The target is a YD repeat-containing protein from Kushneria sinocarnis, possibly a single domain of it. Its binding site consists mainly of strands and neighbouring loops.

Target sequence: MPTIDIVLNLSAQQCRSYYAGAAEHIHTHSPDGRKVLLPARALHRIVGPSGVQGVYRMTYDDNGRFVSLERIGAL

Starting 94-residue minibinder: SVSEEEVLEALKNHPKFRELAKKKGWSEEDIKEIAKLVKLYVANDGKDNFGLKQGPPSPDPEADDRRFNAASDFPEEHPDIMREVYEAILKLLQ

Here is the predicted structure of the unmutated complex.
């Protein structure tokens, strides 16, 4: 399945804001600098006490549907 | 499944979208980027469970960002127009 690598650097407060419905998508970027939209619900399984910080690999299907996020590195 | 061209035509023919695009000053390329996003909603049964990555850089990186922002802003700022367009596209596919 296709993948996109993304950079996440979100505080716990930013994550809580997304949970409260502040936006449907998270605006981030790939390590090569291209902008990426990530569905906000993807944070549910990766957020920690300090928020989310790292490089993640998003897996999606041929219709662009989000499948998974896996941490692949530090910032 | 729906083509990006079919989505683009549905957007251009929708009166509320046409008026919004004029008010926003969206270019043809901005509307094409919006069409890519709408196609993703259609492919995902109207659900926000997909991602979108900005395309390769062009000679005009400010225009690249403007069209990406047009696509990201449209459904969040105008969910009612997004729903109407989505429903119109579903009728075309029947």
């Amino acid at each position: 399945m296709p993948t996109i690598d993304i950079v996440l650097n979100l505080s716990a407060q930013q994550c809580r804001s997304y949970y409260a419905g502040a936006a449907e998508h998270i605006h981030t970027h790939s390590p090569d600098g291209r902008k990426v939209l990530l569905p906000a619900r993807a944070l549910h399984r990766i957020v920690g006490p300090s928020g989310v910080q790292g490089v993640y690999r998003m897996t999606y299907d041929d219709n662009g549907r989000f499948v998974s996020l896996e941490r692949i590195g530090a910032l | 499944s729906v083509s990006e061209e079919e989505v683009l035509e549905a957007l251009k023919n929708h009166p509320k979208f046409r008026e919004l695009a004029k008010k926003k000053g969206w270019s043809e390329e901005d509307i094409k980027e919006i069409a890519k996003l709408v196609k993703l909603y259609v492919a995902n049964d109207g659900k926000d469970n997909f991602g979108l990555k900005q395309g390769p850089p062009s000679p005009d990186p400010e225009a690249d960002d403007r069209r990406f922002n047009a696509a990201s802003d449209f459904p969040e700022e105008h969910p009612d127009i997004m729903r109407e367009v989505y429903e119109a596209i579903l009728k075309l596919l029947q």

Every structure and binding outcome here comes from computation, with nothing measured. Each step makes one substitution in the binder and compares it with the parent sequence, the best design up to that point.

The first step is D48F, in a binder loop where Asp48 touches the target's His25 and like-charged Glu24. The predicted verdict is a loss. The variant cannot be placed reliably on the target, so the cause is unclear, but a bulky ring may fit poorly here.

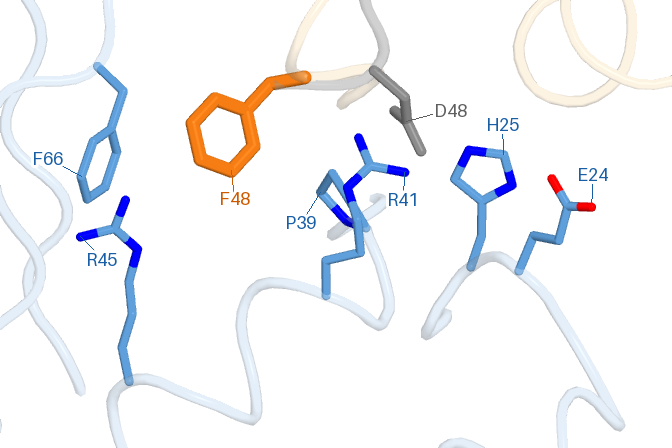
D48F near target Glu24, His25 and Phe66, with the old side chain gray, the new one orange and target residues blue. These views use one predicted model apiece and draw its polar contacts as dashes; the discussion ignores those that don't recur across predictions.

F50V alters the same loop, where Phe50 rests against target His25 and hydrogen-bonds to it through the backbone. Taken alone, this variant is predicted to bind about as tightly as the parent sequence, which stays. Val50 instead meets target Met58, Tyr60, Gly64 and Phe66, while binder Asp48 leaves Glu24 for a salt bridge with target Arg65. The gains and losses seem to cancel.

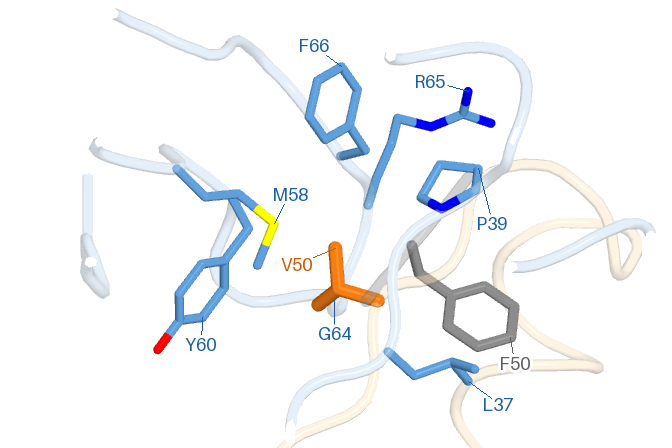
F50V with target Met58, Tyr60, Gly64 and Phe66.

D65E lengthens Asp65, which forms a salt bridge from the binder's fourth helix to target Lys35. With it installed, the binder is expected to be inferior. No dependable pose emerges. Since the charge is unchanged, side-chain reach probably matters.

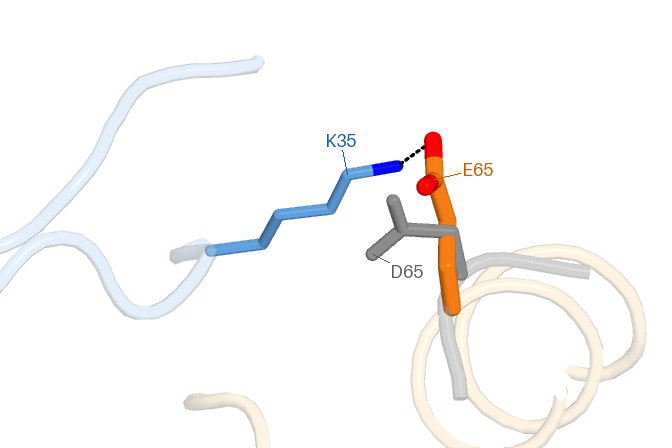
D65E with target Lys35.

Q54L falls in the binder's strand. Gln54 lies against target Arg34 and Lys35, bonding to the Lys35 backbone through both its main chain and its side chain. Here the prediction is that binding is sharply down. The model finds no convincing complex, plausibly because leucine lacks the amide for that side-chain hydrogen bond.

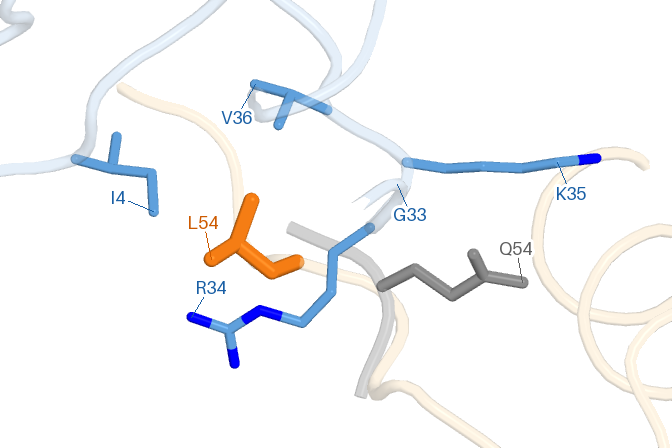
Q54L with target Arg34, Lys35 and Val36.

L52F changes another strand residue, Leu52, which touches target Leu37 and pairs with its backbone. Applied to this binder, it is predicted to be beneficial, and the variant becomes the parent sequence. Phe52 keeps both interactions, although binder Phe50 loses its bond to His25. The larger ring may cover the hydrophobic Leu37 more fully.

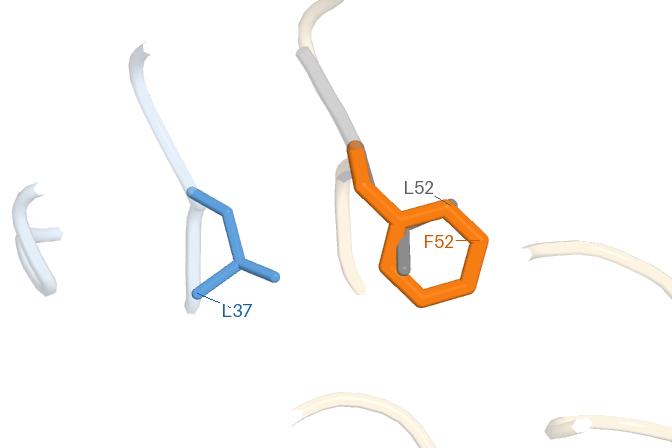
L52F with target Leu37.

A43D puts a charge in the binder's third helix, where Ala43 sits against target Asn63. Under this variant, the modelled interaction is disfavoured. Asp43 only grazes Asn63 and Arg65, and binder Asn44 gains a hydrogen bond to target Arg65. That apparently fails to make up for the close fit of the alanine.

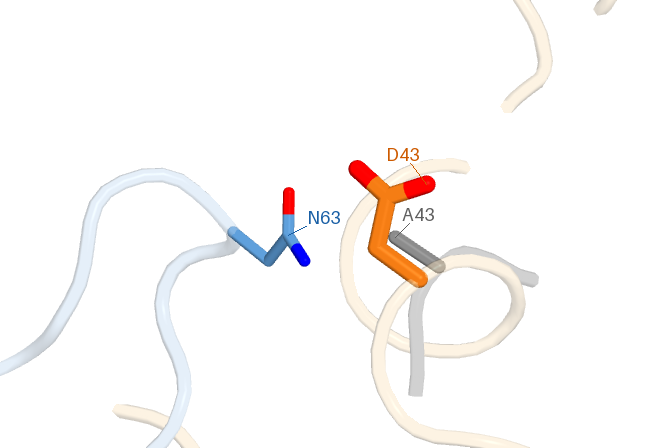
A43D with target Asn63.

F52Y adds a hydroxyl to Phe52, the binder's partner for target Leu37. The computed verdict is neutral, so phenylalanine stays. Tyr52 preserves the packing and backbone bond, suggesting that the ring does the work. Nearby, target His25 regains its bond to Phe50 but loses contact with Asp48.

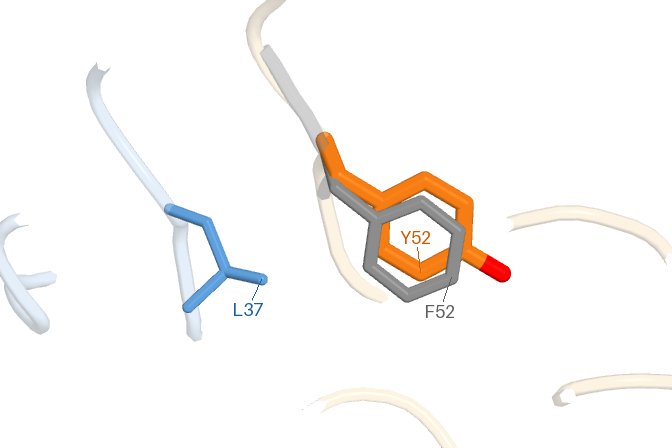
F52Y with target Leu37.

F50I replaces Phe50, which now touches target His25 and Gly64. On its own, the variant is predicted to bind less tightly than the parent sequence. Ile50 retains only Gly64, while binder Asn49 picks up target Arg65. Unlike valine earlier, isoleucine finds no hydrophobic contacts to replace His25, which may explain the difference.

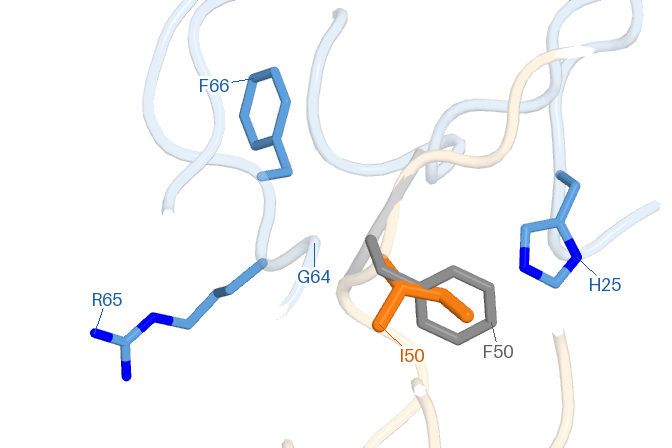
F50I with target His25, Gly64, Arg65 and Phe66.

G55A adds a methyl group just past the binder's strand, where Gly55 brushes target Arg34. With it in place, the binder is expected to be equivalent, and glycine is kept. Ala55 remains equally peripheral. A new salt bridge from binder Asp45 to target Arg65 and a backbone bond from Gln54 to target Arg34 bring no evident benefit.

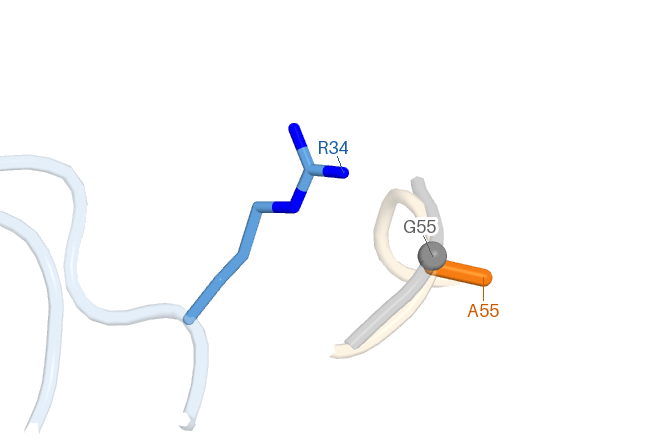
G55A with target Arg34.

Q54I returns to Gln54, with its packing on target Arg34 and Lys35 and its bonds to the Lys35 backbone. The computed call is that binding is far down. The binder has no trustworthy placement. Isoleucine generally suits strands, so the missing amide is again the likely cause.

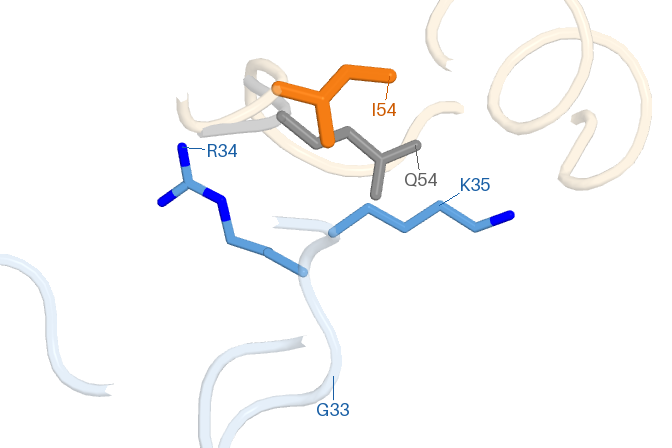
Q54I with target Gly33, Arg34 and Lys35.

Q54M puts a flexible, unbranched side chain at the same contact with target Arg34 and Lys35. It is predicted to be severely detrimental, and the pose is again uncertain. Methionine roughly matches glutamine in size, which points to hydrogen bonding as what all three hydrophobic replacements lack.

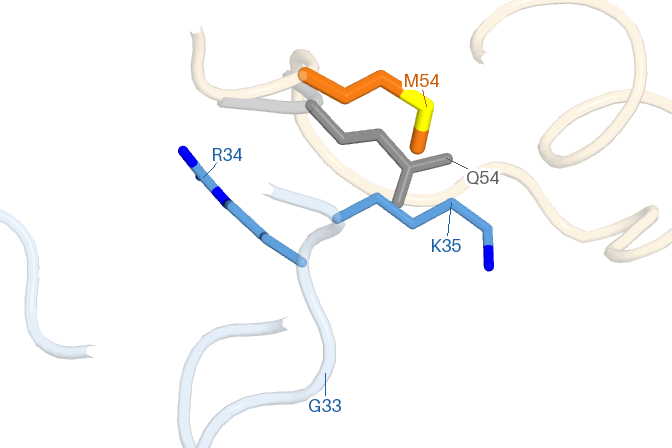
Q54M with target Gly33, Arg34 and Lys35.

Y41W enlarges Tyr41 in the binder's third helix, which in this parent only skims target Glu24 and His25. The modelled interaction is strongly disfavoured. The binder shifts, leaving Trp41 in faint contact with target Leu37. Binder Ala43 and Asn44 find new contacts around Gly64, but the bonds from Asn44 to target Asn63 and from Asn49 to target Phe66 disappear. The indole's bulk probably displaces this part of the interface.

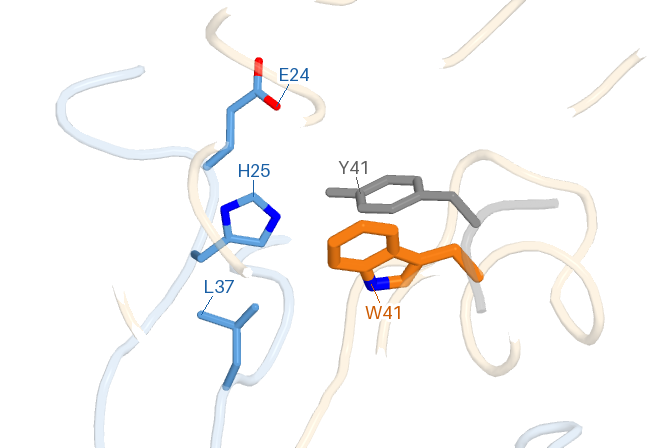
Y41W with target Glu24, His25 and Leu37.

D65W places an aromatic ring where binder Asp65 pairs with target Lys35. The predicted verdict is a large loss, with no credible bound arrangement. Tryptophan cannot form the salt bridge and may crowd the site. Together with the glutamate result, this suggests a need for both negative charge and short reach.

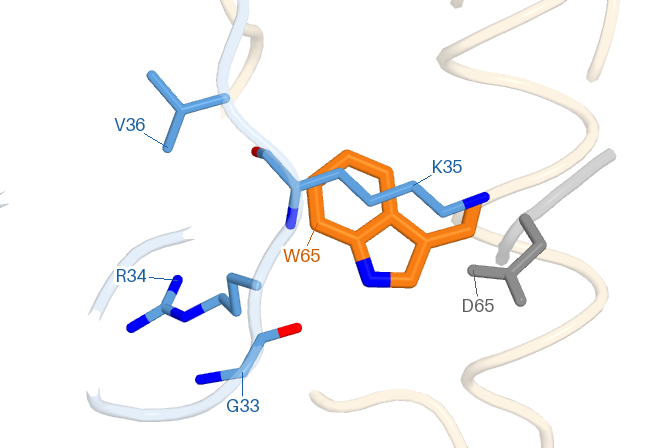
D65W laid onto the parent's pose, with target Arg34, Lys35 and Val36.

G51A changes the loop residue just before the binder's strand, where Gly51 makes a backbone hydrogen bond with target Gly64. This variant is predicted to bind more tightly, and it becomes the parent sequence. Ala51 keeps the bond and adds contact with target Met58. Its methyl likely fills a small hydrophobic gap and may also stiffen the loop.

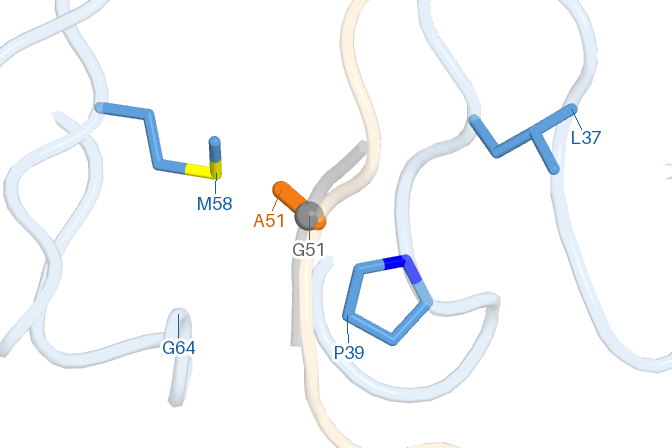
G51A with target Leu37, Pro39, Met58 and Gly64.

N44R replaces binder Asn44, whose side chain hydrogen-bonds to the backbone of target Asn63. With arginine installed, the binder is expected to be far inferior. The model cannot settle on a complex. Arginine is probably too long to reproduce the bond, and it brings positive charge near target Arg65.

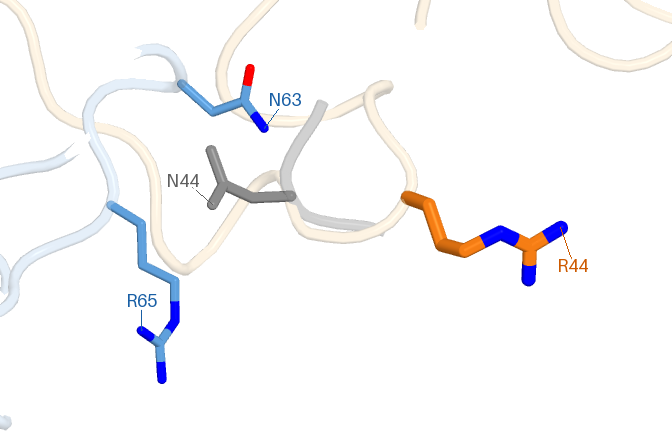
N44R laid onto the parent's pose, with target Asn63 and Arg65.

F68L shrinks Phe68, which reaches from the binder's fourth helix across target Lys35, Val36 and Leu37. The prediction has binding steeply down. Leu68 misses Val36, and binder Lys53 and Gln54 lose contact with target Arg34. New contacts elsewhere with target His25, His27 and Tyr60 do not compensate, so the ring's broad coverage of the strand seems important.

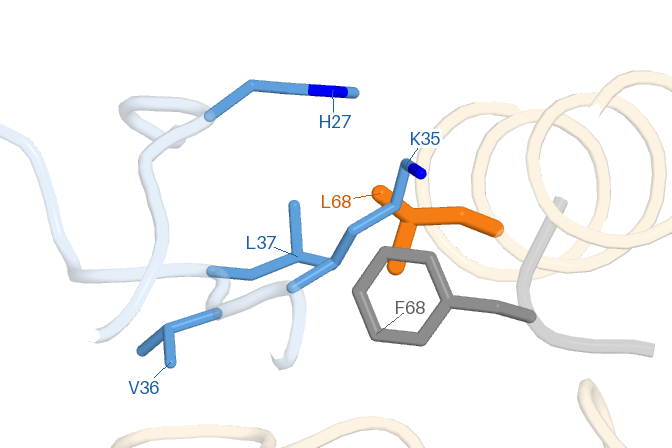
F68L with target His27, Lys35, Val36 and Leu37.

F52Y is tried on the parent carrying Ala51, where Phe52 still touches and backbone-pairs with target Leu37. It is predicted to be neutral for binding and is not adopted. Tyr52 makes the same contacts, and small additions elsewhere, including a bond from binder Asn69 to target Lys35, have no apparent effect.

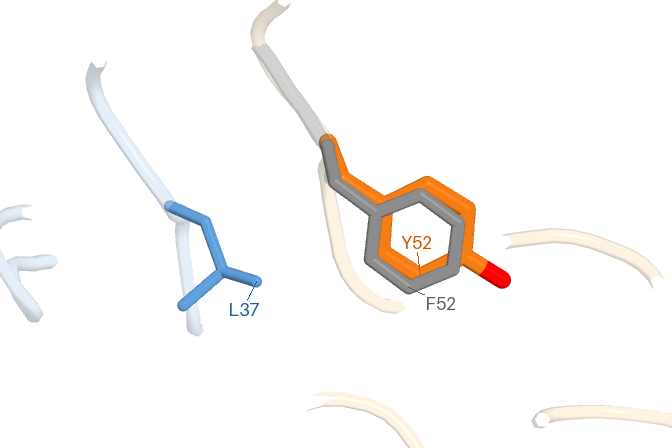
F52Y in the Ala51 background, with target Leu37.

K53I removes a charge from the binder's strand, where Lys53 lies against target Ile4 and Val36 and the like-charged Arg34. Under this variant, the modelled interaction is strongly favoured, and the substitution is kept. Ile53 holds Ile4 and Val36 and adds Tyr60, though binder Gln54 no longer packs against Arg34. Isoleucine likely suits both the strand and this hydrophobic patch, while relieving repulsion from Arg34.

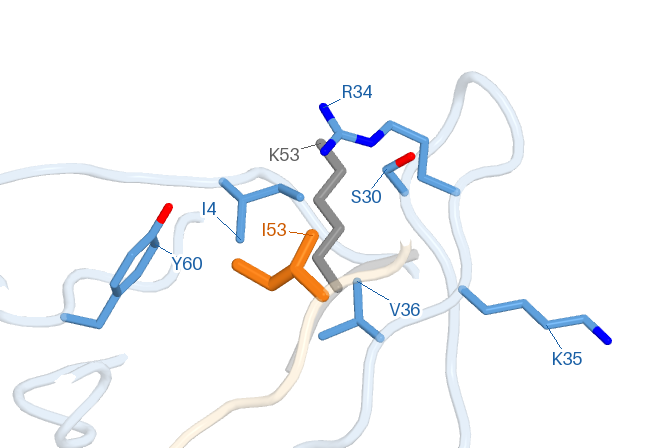
K53I with target Ile4, Arg34, Val36 and Tyr60.

The best design overall carries G51A, L52F and K53I. It has a confidently modelled interface and is predicted to bind far better than the starting design.

Final sequence: SVSEEEVLEALKNHPKFRELAKKKGWSEEDIKEIAKLVKLYVANDGKDNFAFIQGPPSPDPEADDRRFNAASDFPEEHPDIMREVYEAILKLLQ

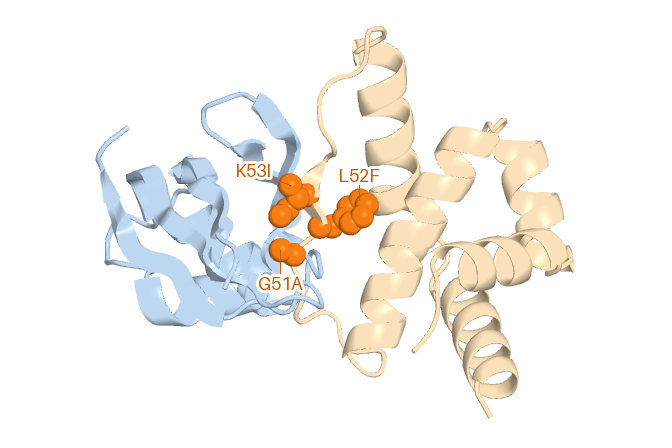
The final complex, with the target pale blue, the binder pale orange and the side chains changed by G51A, L52F and K53I as orange spheres.

The predictions favour a binder that pairs its backbone with the target's strand at Lys35 and Leu37 and with its loop at Gly64 and Phe66, then covers the hydrophobic surface alongside. That means alanine at binder position 51 against Met58, phenylalanine or tyrosine at 52 against Leu37, and isoleucine at 53 against Ile4, Val36 and Tyr60. The ring of binder Phe68 spans target Lys35 to Leu37.

The favoured polar contacts are specific: binder Gln54 to the target's Lys35 backbone, Asp65 to the Lys35 charge, and Asn44 to the target's Asn63 backbone. Binder position 55 tolerates alanine, and position 50 tolerates valine, though isoleucine fares worse. The models argue against hydrophobic replacements for Gln54, longer side chains at 44 or 65, leucine at 68, lysine at 53, aspartate at 43, phenylalanine at 48 and tryptophan at 41.